Researcher: The target is the Tir chaperone protein (CesT) from Vibrio mangrovi, possibly just one domain of it.

Target sequence: MFSVDDMLAGITRWLHSSAQTLSFDIDQHRCELCKISAGVRCAFDLESLGDGSLKPELLLNLTRAGLSHFTGVPAYNPETGYVLSQWIPLSEDAEHDSRKTLNVIESLSNQTAVWKELIAGQNGPRRTPAISMHTTHFPQSLSQQLRTF

Starting minibinder: MSAEERFKAVSLTMEISVILKEKLKDGEKVTLEQLIELVYDLKDVFLVKDENVKYVIEEVKKLYDEEVKKRQ

Structure prediction before any mutation:
Amino acid sequence: MFSVDDMLAGITRWLHSSAQTLSFDIDQHRCELCKISAGVRCAFDLESLGDGSLKPELLLNLTRAGLSHFTGVPAYNPETGYVLSQWIPLSEDAEHDSRKTLNVIESLSNQTAVWKELIAGQNGPRRTPAISMHTTHFPQSLSQQLRTF
Amino acid sequence: MSAEERFKAVSLTMEISVILKEKLKDGEKVTLEQLIELVYDLKDVFLVKDENVKYVIEEVKKLYDEEVKKRQ
Repeated sequence: MFSVDDMLAGITRWLHSSAQTLSFDIDQHRCELCKISAGVRCAFDLESLGDGSLKPELLLNLTRAGLSHFTGVPAYNPETGYVLSQWIPLSEDAEHDSRKTLNVIESLSNQTAVWKELIAGQNGPRRTPAISMHTTHFPQSLSQQLRTF
Repeated sequence: MSAEERFKAVSLTMEISVILKEKLKDGEKVTLEQLIELVYDLKDVFLVKDENVKYVIEEVKKLYDEEVKKRQ
């Protein structure tokens, strides 16, 4: 397990390097960072949430239900399966970019944790979902715009 | 379009929507041409077939127009 300072240093070194990807685990979920088009794509593995039975319609429904609270987008990676994805533009300030990247990783981790509870509740004992769904720091207009899909 | 193809196209469209809204929140100017370039840069990561890219672009145009209206 890495400290916050260790993660920031690692992301900063990676941003300065020629390596295209950086992978690590957060709370049993593989996170992969990939340099794409002057930005970083953050991907959080979702396959550990289900027994390989995740379906695209479920993922879209979970996304729609959480639009006011979360910005992670469900996507499919050919080698790893379903992920939550968020792309971040890079600036000229690697320390700033590293902090922004870590904030996004934390947000995707929170979103994944909520989805884990919702998915487990469908297959087991009933649970009260979603105290973290009260987070007011997500952009409200973003959530409203996504509902038009 | 199959259900899987639709998922991939919607996923890419949602990603572009998030990018647009975050940039606008930060006070950055964003052009439609920049968003279309991102669609082409990200389509392979999202496994969107070339024949379906036009649907993503049309949805991105709608998103862009709506966000511009909000700032008028």

Modeller: Nothing here is measured in a lab: the structures are computed, and each effect is judged from a model's prediction of the interface.

Researcher: What happens with p.Phe7Met, p.Val18Ser and p.Glu66Lys in the binder?

Modeller: Predicted affinity holds steady, so the starting design remains the running best. In helix 1, Met7 fills the same target pocket as Phe7, formed by Pro56, Leu59, Leu60, Pro74, Ala75 and Tyr82. A flexible, oily chain can apparently stand in for the ring. Ser18 only grazes the target's Thr71, which Val18 rested against, and position 66 in helix 3 makes no lasting contact either way. The binder shifts, gaining some contacts and losing others.

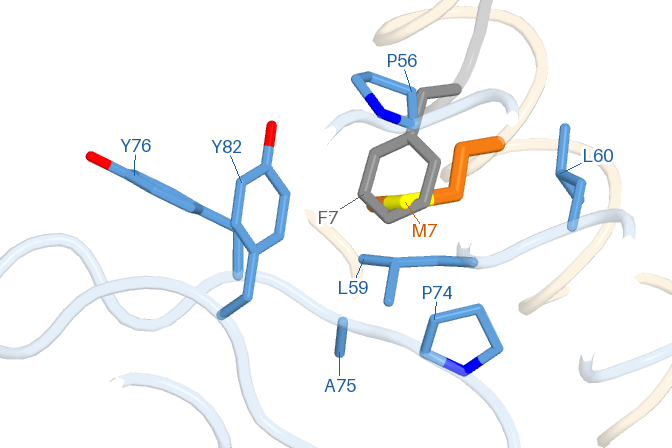
The p.Phe7Met swap among target residues including Pro56, Leu60 and Tyr82, with the old side chain gray, the new one orange and the target's residues blue. Only one of the repeated predictions is pictured each time, with dashes for its possible hydrogen bonds; the discussion ignores those that don't recur across predictions.

Researcher: And p.Asp41Ser with p.Leu42Tyr, in helix 2?

Modeller: The variant is far less likely to bind, by the model, which cannot place it reliably. Asp41 hydrogen-bonded to the target's Ser37, while Leu42 brushed its Ile36 and Trp87. Serine may be too short for that bond, or tyrosine too bulky for the space.

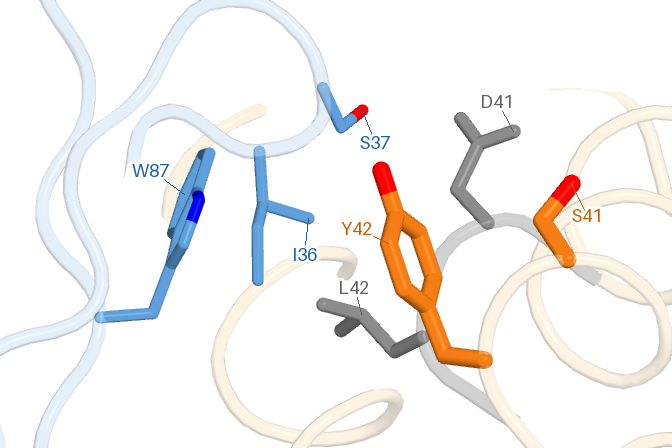
The p.Leu42Tyr and p.Asp41Ser swaps with target Ile36, Ser37 and Trp87.

Researcher: What about p.Thr13Glu, p.Ser17Asn and p.Phe46Tyr?

Modeller: Predicted binding is essentially unchanged. Positions 13 and 17 in helix 1 stay clear of the target. In helix 2, Tyr46 keeps the ring's contact with target Ala75, and its hydroxyl adds a hydrogen bond to Ser85. An extra bond need not bring a gain, perhaps because both partners must give up water to form it.

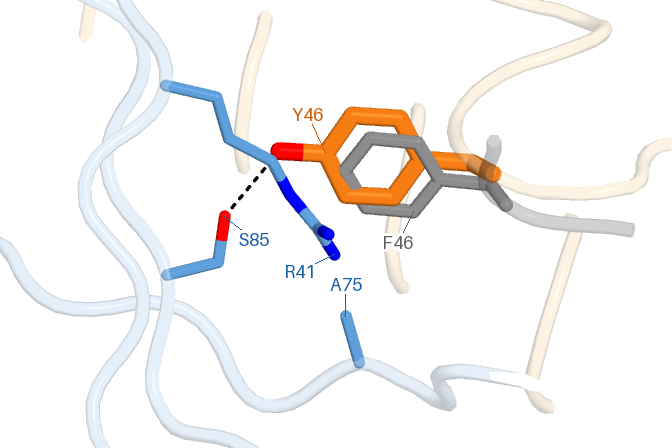
The p.Phe46Tyr swap with target Arg41, Ala75 and Ser85.

Researcher: How does the design fare with p.Glu15Ala, p.Lys21Gln and p.Lys70Thr?

Modeller: Predicted affinity falls steeply, and no dependable binding position emerges. Glu15, in helix 1, hydrogen-bonded to the target's Ser85 and the backbone of Trp87, and lay against Gln86 and Trp87. Alanine's methyl group can make neither bond. Since neither lysine had a stable contact, losing Glu15 is the likeliest cause.

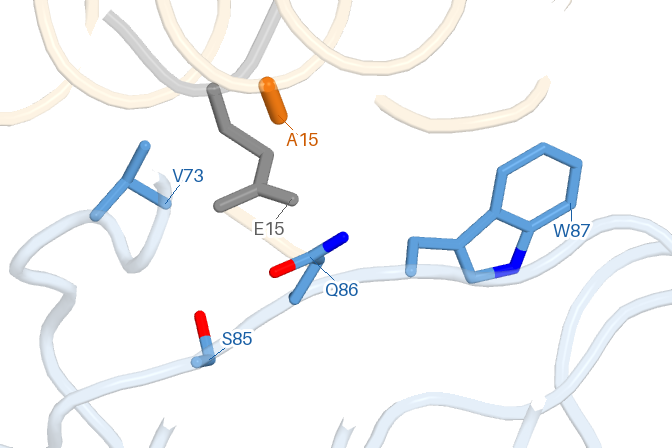
The p.Glu15Ala swap with target Val73, Ser85, Gln86 and Trp87.

Researcher: Suppose the swaps are p.Phe7Arg and p.Val45Phe.

Modeller: They are predicted to diminish binding greatly, leaving the arrangement of the complex uncertain. Arginine would bring a charge into the largely nonpolar pocket that held Phe7. Val45, in helix 2, fitted against the target's Ile36 and Arg41, where a ring may be too large. Either could be responsible.

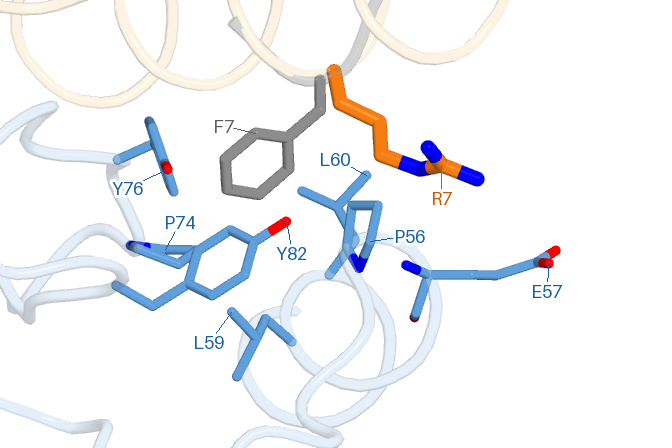
The p.Phe7Arg swap near target Pro56, Leu60 and Tyr82, with the variant overlaid on the earlier design's pose.

Researcher: What do p.Lys8Tyr and p.Tyr64His do?

Modeller: Predicted affinity rises, and this variant becomes the running best, carrying both swaps forward. Lys8 in helix 1 had no lasting contact, whereas Tyr8 lies against the target's Tyr76. Two aromatic side chains can bury a useful amount of surface, which plausibly explains the gain even though binder Phe7 loses touch with Leu59. Position 64 in helix 3 is off the interface before and after, but an indirect contribution is possible.

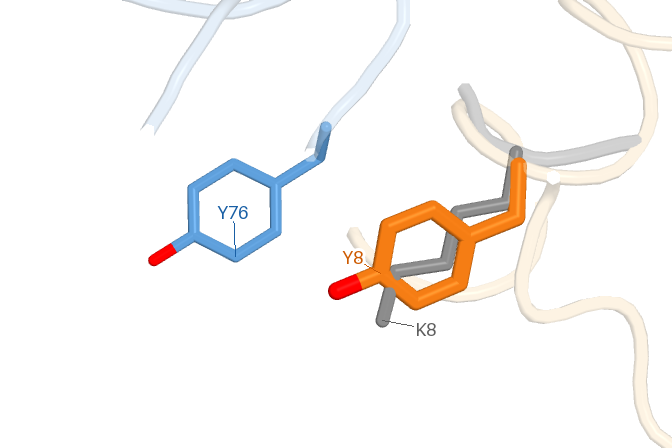
The p.Lys8Tyr swap beside target Tyr76.

Researcher: On that design, what about p.Phe7Tyr, p.Val10Thr and p.Glu15Met?

Modeller: The model makes binding much less likely. The binder docks differently, with Met15 in the old Phe7 pocket against target Pro56, Pro74, Ala75 and Tyr82. Tyr7 moves to the target's Arg41 and Trp87 and hydrogen-bonds to Ser85, formerly Glu15's partner. Thr10 loses the contact Val10 had with target Leu60. Making position 15 oily and position 7 more polar may encourage them to trade sites.

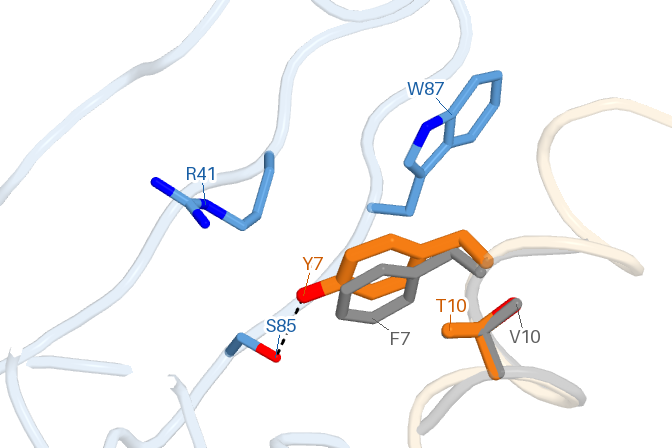
The p.Phe7Tyr and p.Val10Thr swaps with target Arg41, Ser85 and Trp87, the earlier binder overlaid on the variant's pose.

Researcher: And p.Phe7Ile, p.Glu15Met and p.Phe46Ser together?

Modeller: Predicted affinity drops sharply. Met15 again takes the pocket in a different docking arrangement, while Ile7 ends up on target Ile36 and Trp87. Ser46 gives up the ring's contact with Ala75 and merely skims Val73. This rearrangement needs no hydroxyl at position 7, which casts suspicion on the shared methionine.

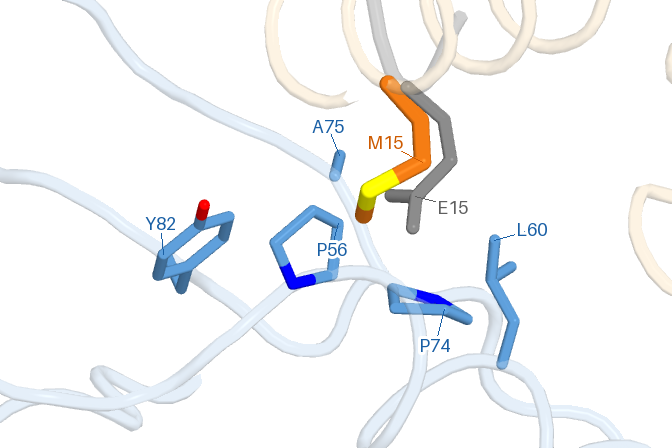
The p.Glu15Met swap with target Pro56, Leu60, Pro74, Ala75 and Tyr82, the earlier binder overlaid on the variant's pose.

Researcher: What comes of p.Ser17Ala, p.Val45Ala and p.Lys54Pro?

Modeller: By the model, it is about as likely to bind, and the running best stands. Ala45 only lightly touches target Ile36 and Arg41, along with Tyr76, so valine's closer fit seems dispensable. Positions 17 and 54 have no stable target contact before or after. Proline can disrupt a helix, but here in helix 3 it carries no evident cost.

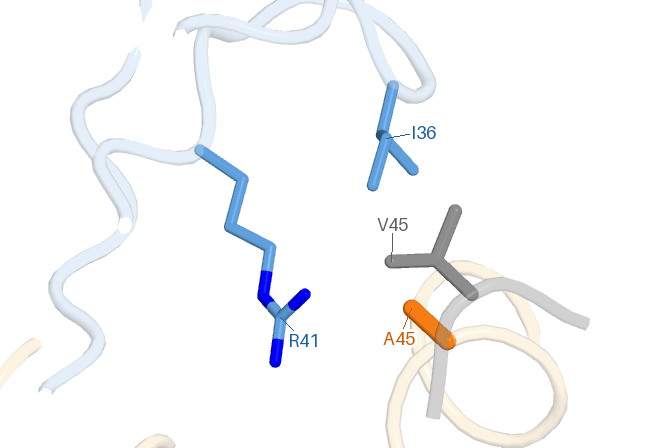
The p.Val45Ala swap with target Ile36 and Arg41.

Researcher: How about p.Ala3Glu and p.Met14Phe, both in helix 1?

Modeller: Predicted affinity stays level. Phe14 covers the same target residues as Met14 in the running best: Leu60, Thr63, Arg64 and Val73. That patch seems to accept either large hydrophobic side chain. Position 3 makes no sustained contact as alanine or glutamate.

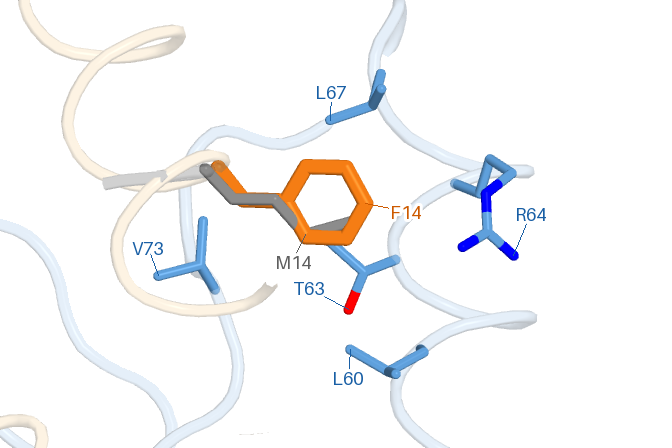
The p.Met14Phe swap with target Leu60, Thr63, Arg64, Leu67 and Val73.

Researcher: What if p.Phe7Tyr is paired with p.Glu15Trp?

Modeller: The pair is predicted to diminish binding severely. Trp15 occupies the pocket around target Pro56, Leu60 and Tyr82, while Tyr7 again sits by Arg41 and Trp87 and bonds to Ser85. Every variant with a large hydrophobic residue at 15 has docked this way, suggesting that glutamate helps set the helix's position. Each also changed Phe7, however, so the effects are not separated.

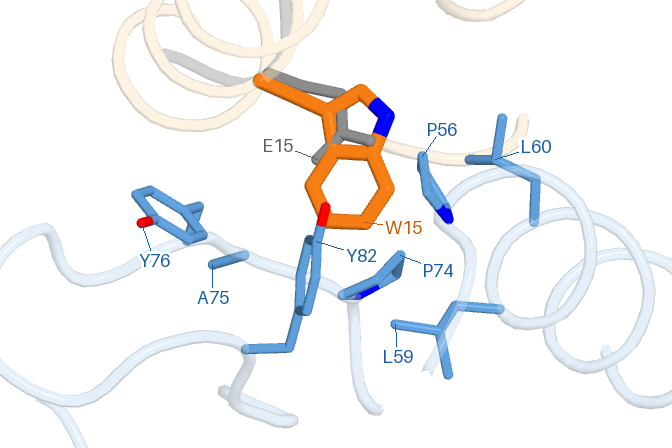
The p.Glu15Trp swap near target Pro56, Leu60 and Tyr82, with the earlier binder overlaid on the variant's pose.

Researcher: What is the effect of p.Asp41Thr and p.Leu47Glu?

Modeller: Predicted affinity falls a long way. The binder shifts, and Thr41 scarcely reaches target Ser37, losing aspartate's hydrogen bond. Leu47, in the loop after helix 2, rested on the target's Tyr76 and Pro78, but Glu47 hardly meets them. A carboxylate is a poor match for those rings, and a small hydroxyl side chain may not replace Asp41, so both swaps could contribute.

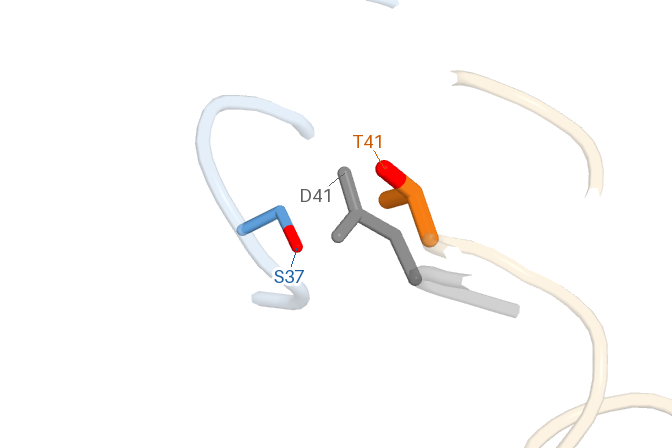
The p.Asp41Thr swap beside target Ser37.

Researcher: And p.Phe7Ser, p.Tyr8Ala and p.Ser11Gln?

Modeller: Binding becomes far less likely in the model, with no trustworthy placement. Serine is too small to fill Phe7's pocket, and alanine lacks the ring that met target Tyr76. Ser11, a turn along helix 1, hydrogen-bonded to the backbone of target Pro74, and glutamine may be too long for that spot. All three swaps alter one stretch of interface, so their shares are unknown.

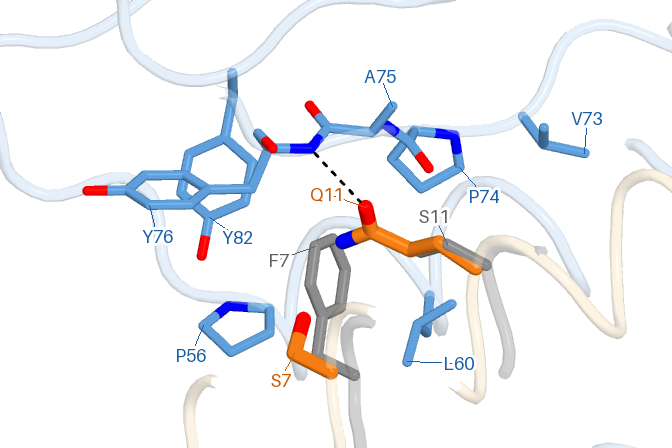
The p.Ser11Gln and p.Phe7Ser swaps near target Pro56, Pro74 and Tyr82.

Researcher: What about p.Ser11Leu with p.Val45Ile?

Modeller: There is a large fall in predicted affinity, and the model settles on no convincing complex. Leucine cannot make Ser11's side-chain bond to target Pro74, and it adds bulk close to the target's backbone. That looks the bigger disturbance, though isoleucine could also crowd the target's Ile36 and Arg41. Shrinking Val45 was tolerated, but enlarging it may not be.

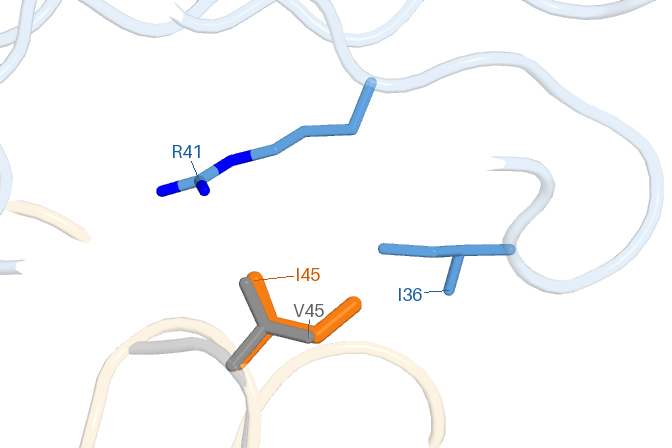
The p.Val45Ile swap with target Ile36 and Arg41, the variant overlaid on the earlier design's pose.

Researcher: How do p.Met14Phe, p.Ile19Val and p.Lys21Arg fare?

Modeller: Together they are predicted to boost binding, and all three enter the running best. Lys21 had no lasting contact, but Arg21 reaches from helix 1 to hydrogen-bond with the backbone of target Leu67 and Phe70. Its guanidinium group has several donors, well suited to a loop's carbonyls. Phe14 adds target Leu67 to methionine's contacts, Val19 stays on Trp87 as isoleucine did, and Glu15 fits more closely against Ser85. Phe14 brought no gain earlier, which points toward Arg21, although the swaps may work together.

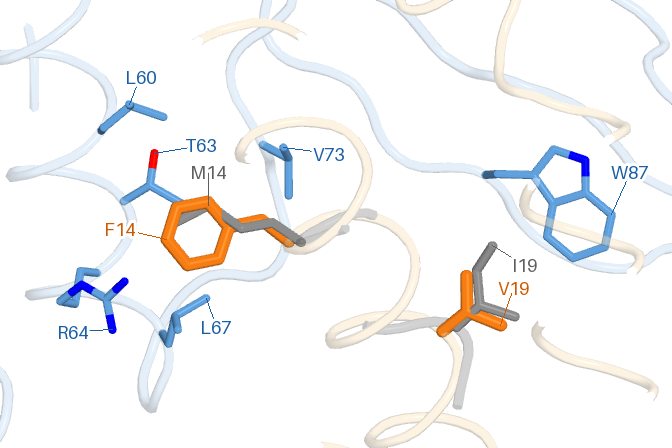
The p.Met14Phe and p.Ile19Val swaps near target Leu60, Leu67, Val73 and Trp87.

Researcher: From there, what do p.Phe7Leu and p.Phe46Trp do?

Modeller: Predicted affinity falls heavily. Leu7 stays in the pocket and picks up target Leu59, but loses Ala75 and Tyr82. Trp46 leaves Ala75 for the target's Arg41 and Val73. The binder shifts and, despite a few new contacts, Phe14 comes away from target Leu60, Thr63 and Arg64. A smaller pocket residue, a larger ring at 46, or both may unseat helix 1.

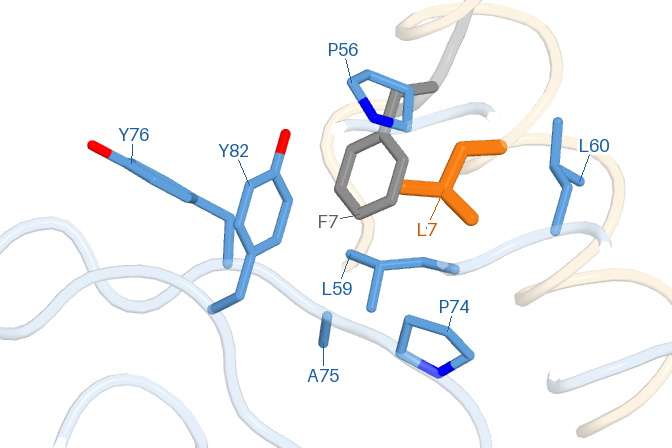
The p.Phe7Leu swap near target Pro56, Leu59, Leu60, Ala75 and Tyr82.

Researcher: Which design is best overall?

Modeller: The one carrying p.Lys8Tyr, p.Met14Phe, p.Ile19Val, p.Lys21Arg and p.Tyr64His. It is far more likely to bind than the start, by the model, and its interface is predicted with confidence.

Final sequence: MSAEERFYAVSLTFEISVVLREKLKDGEKVTLEQLIELVYDLKDVFLVKDENVKYVIEEVKKLHDEEVKKRQ

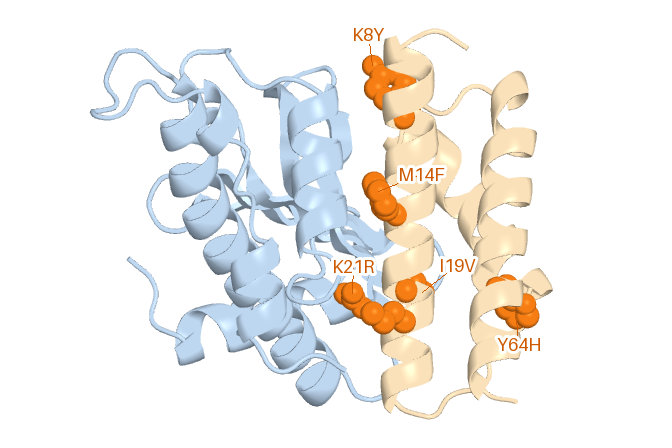
The whole final complex, with the target pale blue, the binder pale orange and side chains that differ from the start as orange spheres.

Researcher: So what does this target want from a binder?

Modeller: The predictions favor a helix 1 that pairs hydrophobic packing with well-placed hydrogen bonds, though every inference comes from combined swaps. Binder position 7 suits phenylalanine or methionine in the Pro56 and Tyr82 pocket, and 14 takes either near Leu60 and Val73. Keep a small serine at 11 for the target's Pro74 backbone and glutamate at 15 for Ser85 and Trp87. Tyrosine at 8, against Tyr76, and arginine at 21, reaching the Leu67 and Phe70 backbone, accompany the predicted gains.

Further along the binder, they favor aspartate at 41 for target Ser37, leucine at 42, valine or alanine at 45, phenylalanine or tyrosine at 46, and leucine at 47 against Tyr76 and Pro78. They argue against polar or charged residues at 7, extra bulk at 11, 42, 45 or 46, a charge at 47, and a large hydrophobic residue at 15, which may compete for the pocket that position 7 should fill.